Scientist: The target is a radical SAM core domain-containing protein from Euryarchaeota: MLRSRGNLDALAALLDDLPLRVFAHNVECVPRLDSVVRDPRASFEQSLTVLREARRLRPDIRIKSSIMVGLGETDEEVTQAMRMLREAGVSMITLGQYLQPGDRHLPVDRFPEPAQFQRWDRDAREMGFDAVASGPLVRSSYRAGLLWEESHGGQPVLLGGQA

The starting binder is a nanobody, numbered sequentially rather than by an antibody scheme: DVQLVESGGGSVQAGGSLRLSCAASGKTLSIFAMGWFRQAPGKEREGVAAGSTYLGTTYYADSVKGRFTVSLDNAENTVYLQMNSLKPEDTALYYCAADTRAGGGGILVERYNYWGQGTQVTVSS

Predicted structure:
């Protein structure tokens, strides 16, 4: 959606004008890996700022994010990133396996076992996320409409952008 | 469930210092904020200082800014309140509180769903 860190005014205008029920803004990776994984102008902290501001501006909507794993993070770092997202007001989360798009992209560091994805699913639900999808085949947009229906029931609306 | 145990209250002369601590224990729950609240006789309970656990934000009532410092030890699930330059109007029963529902932090009483029994702070002139 909004990738520029310095445009909170644009976020406010967007949220005012749309019949939005879910705002999505993906953090992509744990905070430690920002500089390796993300665009140099993006960061986990900038994403948290966007997510917190969306919650403040529209307390009536649900906030979603996602994390890719297998980029060099530890299991505990994933759990801590989820805690940070939950504290910031995120209530819908997906966890999926990073797959290398081509030779010039980061190699896959690991493939967590399905049981680990199940543990993260349980952890997220215990933290209070009410819509969770965690698994090796889960993509950031995976079942977004179903996650919305699971948490609220109703018409899906525009999710926040990322690619 | 979370149990909160406060300590460190007592009597002190105006201008003095006290340090409160509160340890949280119980079932494995994420605690998203811990804070301190106080209630003087005949008054409503009010927020004093609080800290968010994973994002590191701190909050203070205007009446205590510059004099009180809240800090969290996340490894021990413990919140501290360092109270300096104490005044007689700081006299109150001080409560520790925890938020396990990610209510947004801050020093609003309604954001907190677990409470300690309180520890008395008395500041004499």
């Amino acid at each position: 959606m909004l990738r520029s860190r310095g445009n909170l005014d644009a976020l406010a205008a967007l949220l005012d004008d749309l019949p939005l029920r879910v705002f999505a803004h993906n953090v992509e990776c744990v905070p430690r890996l920002d500089s390796v994984v993300r665009d140099p102008r993006a960061s986990f902290e900038q994403s948290l700022t966007v997510l917190r501001e969306a919650r403040r501006l529209r307390p009536d909507i649900r906030i979603k994010s996602s994390i890719m794993v297998g980029l060099g993070e530890t299991d505990e770092e994933v759990t801590q990133a989820m805690r940070m997202l939950r504290e910031a007001g995120v209530s819908m989360i997906t966890l999926g396996q990073y797959l290398q798009p081509g030779d010039r992209h980061l190699p896959v560091d690991r493939f967590p076992e399905p049981a680990q994805f199940q543990r993260w699913d349980r952890d997220a639900r215990e933290m209070g996320f009410d819509a969770v999808a965690s698994g090796p085949l889960v993509r950031s947009s995976y079942r977004a409409g179903l996650l919305w229906e699971e948490s609220h029931g109703g018409q899906p609306v525009l999710l926040g952008g990322q690619a | 469930d979370v149990q909160l145990v406060e300590s460190g209250g007592g009597s002190v002369q105006a201008g003095g210092s006290l340090r409160l601590s509160c340890a949280a224990s119980g079932k494995t729950l994420s605690i998203f904020a811990m804070g301190w609240f106080r209630q003087a006789p005949g008054k409503e309970r009010e927020g004093v200082a609080a800290g968010s656990t994973y994002l590191g934000t701190t909050y203070y009532a205007d009446s205590v800014k510059g004099r009180f410092t809240v800090s969290l030890d996340n490894a021990e699930n413990t919140v501290y309140l360092q109270m300096n330059s104490l005044k007689p109007e700081d006299t109150a029963l001080y409560y520790c509180a925890a938020d396990t529902r990610a209510g947004g932090g801050g020093i609003l009483v309604e954001r907190y769903n677990y409470w300690g029994q309180g520890t008395q702070v008395t500041v004499s002139s």

Where does it sit?

Colleague: On a helical surface around target Glu87. From the binder's CDR2, Ser52, Tyr54 and Leu55 all hydrogen-bond to that glutamate, while Phe32 in CDR1 and Ala102 in CDR3 meet target Arg86. Every structure and outcome here is computed, and nothing is measured in a lab.

Scientist: Describe the binding consequence of the binder change p.Ala102Ser.

Colleague: Decline, predicted to be large. Ala102 rests against target Arg86 and makes a backbone hydrogen bond to target Arg55. The mutant cannot be placed reliably, perhaps because its added hydroxyl lacks room or a partner.

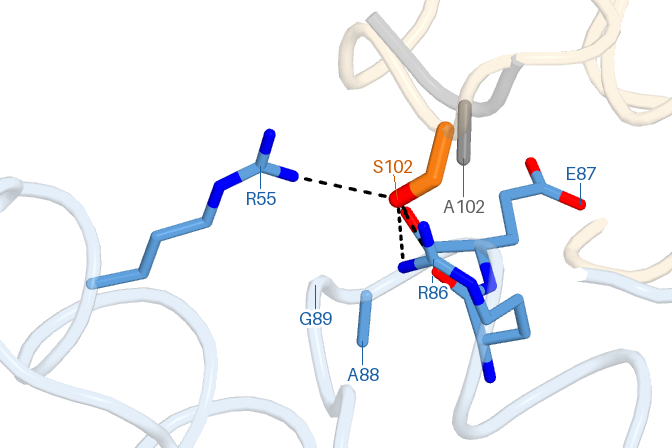
The p.Ala102Ser change, with the old side chain gray, the new one orange and target residues, including Arg55 and Arg86, blue. These views use one predicted model apiece and draw its polar contacts as dashes; the text counts only contacts that most of the models share.

Scientist: What does p.Phe32Leu do to affinity?

Colleague: It lowers predicted affinity sharply. The Phe32 ring lies against target Arg86, Glu87 and Met127, and no dependable arrangement emerges with leucine. A smaller, branched side chain may not cover that surface as a flat ring does.

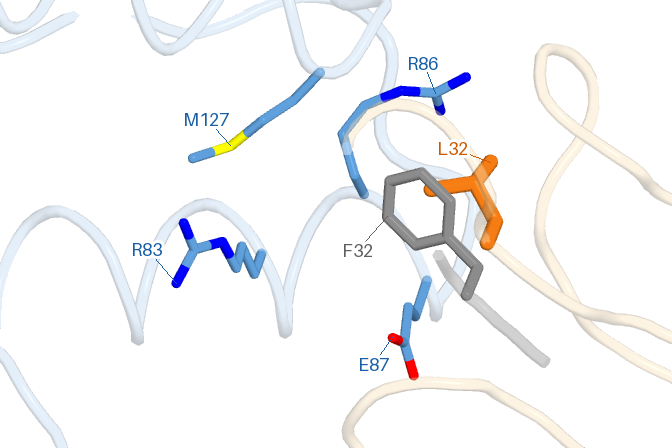
The p.Phe32Leu change beside target Arg86, Glu87 and Met127.

Scientist: True or false: p.Tyr54Phe binds about as well as the incumbent, our best design so far?

Colleague: False; it is predicted to bind far worse. Tyr54 contacts target Arg83, Met84 and Glu87, whereas the mutant's placement is uncertain. Only the hydroxyl is removed, but the hydrogen bond to Glu87 is a backbone one, so the contacts don't explain the loss.

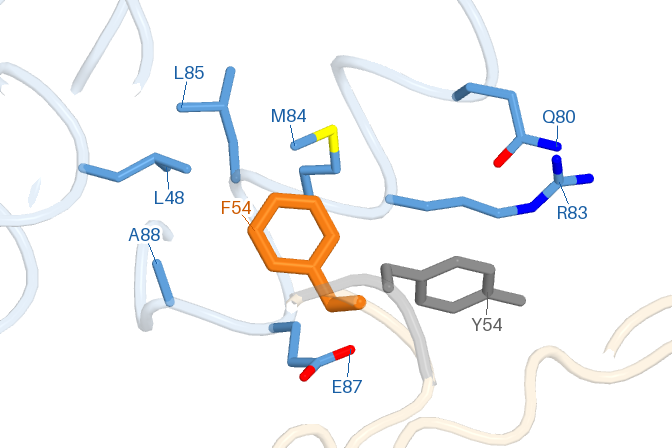
The p.Tyr54Phe mutant overlaid on the earlier pose, near target Arg83, Met84 and Glu87.

Scientist: If p.Phe32Tyr were the only difference from the incumbent, would binding stay the same?

Colleague: No, it is expected to fall steeply, with no clear docking. The ring survives, but its new hydroxyl may be hard to accommodate against target Arg86, Glu87 and Met127.

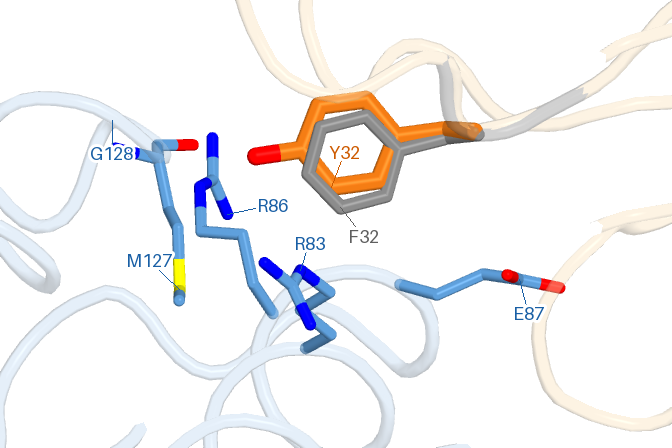
The p.Phe32Tyr mutant overlaid on the earlier pose, near target Arg86, Glu87 and Met127.

Scientist: Your verdict on p.Leu55Lys: tighter, looser or the same?

Colleague: Much looser, as modelled. Binder Leu55 nestles against target Arg52, Met84, Glu87 and Ala88, but lysine yields no trustworthy fit. Despite the nearby glutamate, a positive charge probably sits poorly on a partly nonpolar patch beside an arginine.

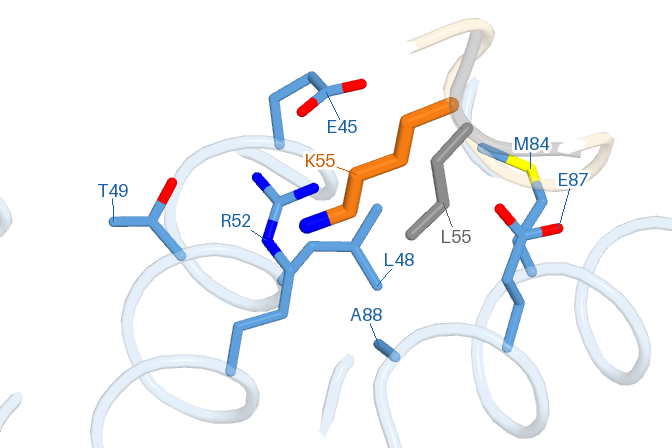
The p.Leu55Lys mutant overlaid on the earlier pose, near target Arg52, Met84, Glu87 and Ala88.

Scientist: Does p.Ala102Tyr strengthen or weaken the complex?

Colleague: It greatly weakens the predicted complex, leaving its geometry unresolved. Together with serine, this suggests that the close approach to target Arg55 and Arg86 allows little more than a methyl group.

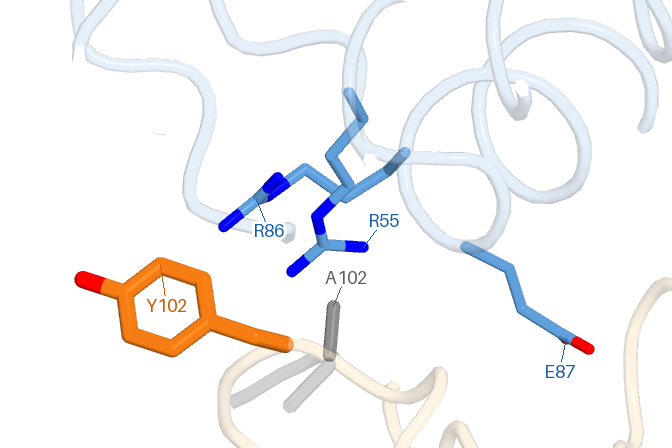
The p.Ala102Tyr mutant overlaid on the earlier pose, near target Arg55 and Arg86.

Scientist: A verdict on the effect of p.Gly104Met?

Colleague: Decline, and a large one by prediction. Gly104 in CDR3 only grazes target Arg55, yet the mutant has no reliable placement. The loop may need glycine's small size or backbone freedom.

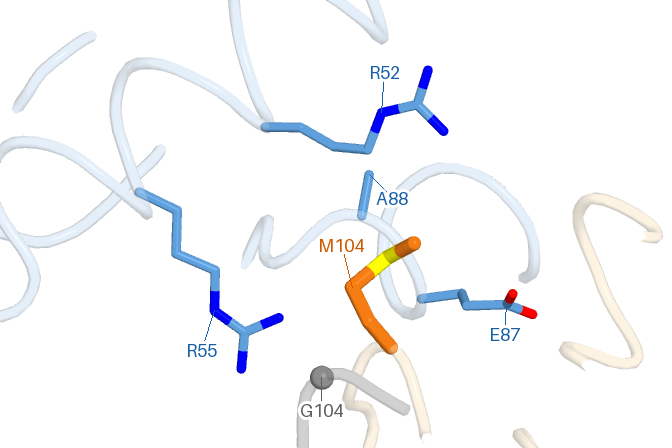
The p.Gly104Met mutant overlaid on the earlier pose, near target Arg52 and Arg55.

Scientist: What happens to affinity with p.Phe32Glu?

Colleague: Computed affinity drops heavily, and no convincing complex forms. Glutamate could in principle pair with target Arg86, but it gives up the ring's broad contact and may be repelled by target Glu87.

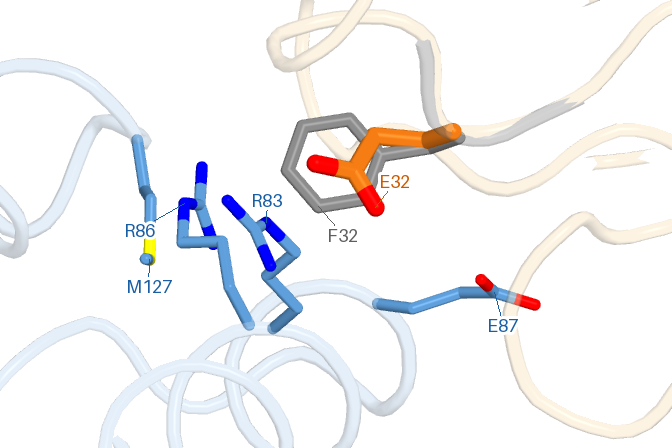
The p.Phe32Glu mutant overlaid on the earlier pose, near target Arg86, Glu87 and Met127.

Scientist: Suppose I claim p.Ala102Val and the incumbent bind about equally.

Colleague: False; predicted binding is far worse, and the docking is uncertain. Valine is nonpolar like alanine, which points to bulk beside target Arg86 as the likelier problem.

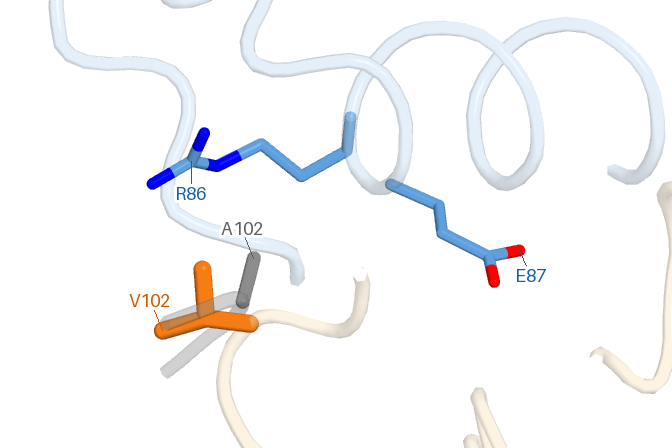
The p.Ala102Val change beside target Arg86 and Glu87.

Scientist: With p.Gly103Leu as the only difference, would binding remain the same?

Colleague: No, it is predicted to increase, and this mutant becomes the incumbent. Both glycine and leucine at this CDR3 position merely brush target Arg55, and binder Leu55 loses its backbone hydrogen bond to target Glu87. The contacts don't account for the gain, though leucine might usefully restrict the loop.

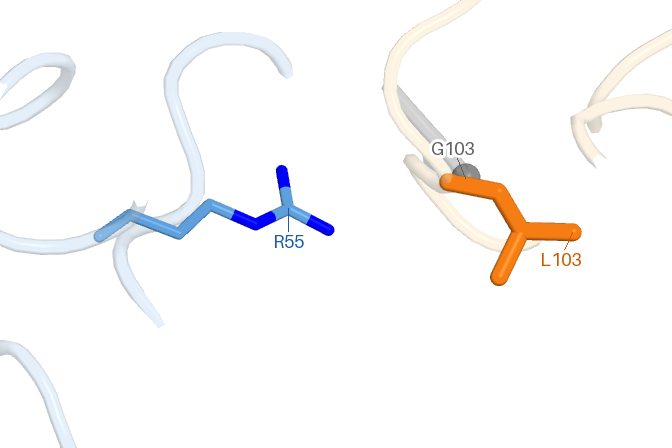
The p.Gly103Leu change beside target Arg55.

Scientist: With Leu103 in place, is p.Tyr54His tighter, looser or the same?

Colleague: Far looser, by prediction. Tyrosine's fit across target Arg83, Met84 and Glu87 gives way to an ill-defined complex. Since neither histidine nor phenylalanine substitutes, the site may need tyrosine's full length, ring and hydroxyl together.

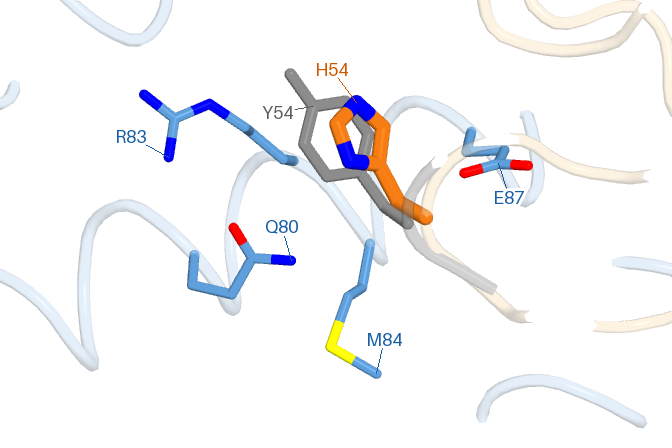
The p.Tyr54His change beside target Arg83, Met84 and Glu87.

Scientist: Does p.Ala102Val strengthen or weaken the complex on this background?

Colleague: It again weakens the modelled complex severely, with no settled position. The neighbouring Leu103 apparently makes no extra room against target Arg86.

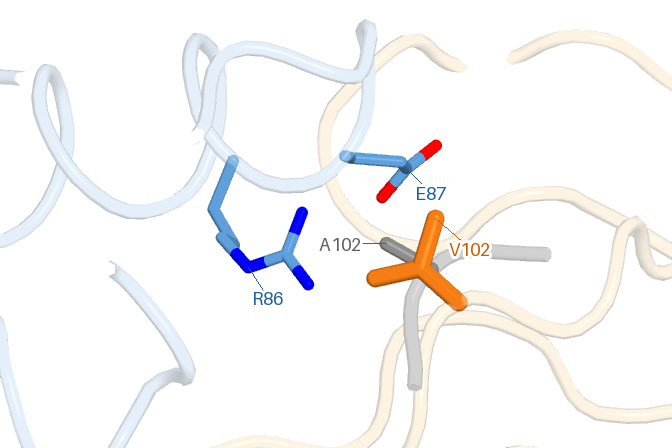
The p.Ala102Val change on the Leu103 background, beside target Arg86 and Glu87.

Scientist: And p.Phe32Tyr on this background?

Colleague: Decline, again predicted to be large. Phenylalanine's contacts with target Arg86, Glu87 and Met127 have no dependable counterpart in the mutant, so the hydroxyl seems unwelcome on either background.

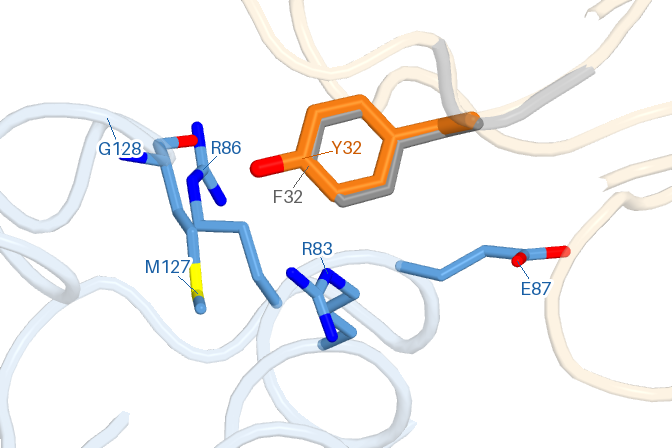
The p.Phe32Tyr mutant overlaid on the Leu103 design's pose, near target Arg86, Glu87 and Met127.

Scientist: What does p.Gly104Asp do to affinity?

Colleague: It lowers expected affinity greatly. Glycine's light touch on target Arg55 suggests a possible salt bridge for aspartate, but no credible arrangement appears. With methionine also failing, losing glycine itself is the likely cost.

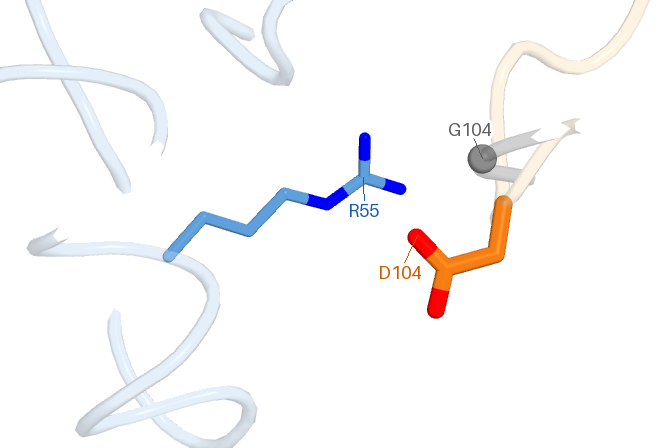
The p.Gly104Asp change beside target Arg55.

Scientist: True or false: p.Leu55Ile and the incumbent bind about equally?

Colleague: False; the mutant is predicted to bind better and becomes the incumbent. In the Leu103 design, Leu55 touches target Met84, Glu87 and Ala88. Isoleucine keeps those, adds target Leu48 and Arg52, and restores the backbone hydrogen bond to Glu87. Branching closer to the backbone may suit this patch better.

Elsewhere, binder Thr53 gains a backbone hydrogen bond to target Glu87 and binder Thr57 a hydrogen bond to target Arg52, while binder Phe32 loses contact with target Met127.

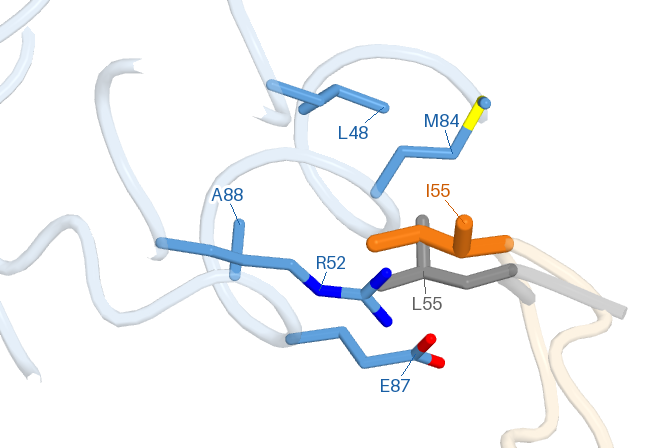
The p.Leu55Ile change beside target Leu48, Arg52, Met84, Glu87 and Ala88.

Scientist: If p.Thr28Lys were the only difference from that incumbent, would binding stay the same?

Colleague: No, computed binding increases, and the change is kept. Neither residue at this CDR1 position contacts the target consistently, and binder Arg101 loses a backbone hydrogen bond to target Arg86. The contacts leave this improvement unexplained.

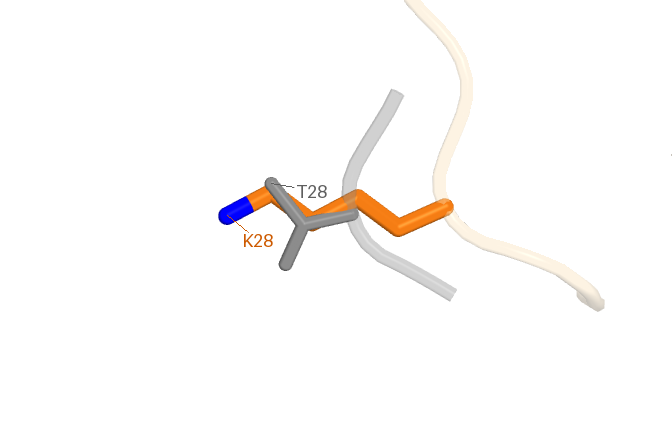
The p.Thr28Lys change, with no target residue close enough to draw.

Scientist: Which design is best overall?

Colleague: The one carrying p.Thr28Lys/p.Leu55Ile/p.Gly103Leu. It is predicted to bind far better than the start, although confidence in its interface is only moderate. Its sequence is: DVQLVESGGGSVQAGGSLRLSCAASGKKLSIFAMGWFRQAPGKEREGVAAGSTYIGTTYYADSVKGRFTVSLDNAENTVYLQMNSLKPEDTALYYCAADTRALGGGILVERYNYWGQGTQVTVSS

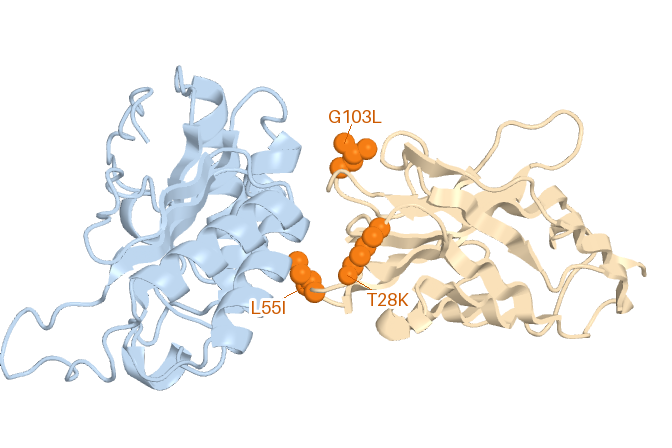
The whole final complex, with the target pale blue, the binder pale orange and side chains that differ from the start as orange spheres.

Scientist: So what does this target want from a binder?

Colleague: The predictions favor a CDR2 that surrounds target Glu87 with hydrogen bonds from Ser52, Thr53, Tyr54 and Ile55, while Thr57 bonds to target Arg52. They prefer tyrosine at binder position 54, across target Arg83 and Met84, and nonpolar isoleucine at 55, reaching target Leu48. Against target Arg86, they favor a plain phenyl ring at binder position 32 and a small alanine at 102. Binder Leu103 and Lys28 also help, for unclear reasons.

They argue against enlarging Ala102, replacing Gly104, putting lysine at 55, or swapping either of the aromatics at 32 and 54, where even adding or removing a hydroxyl carries a large predicted cost.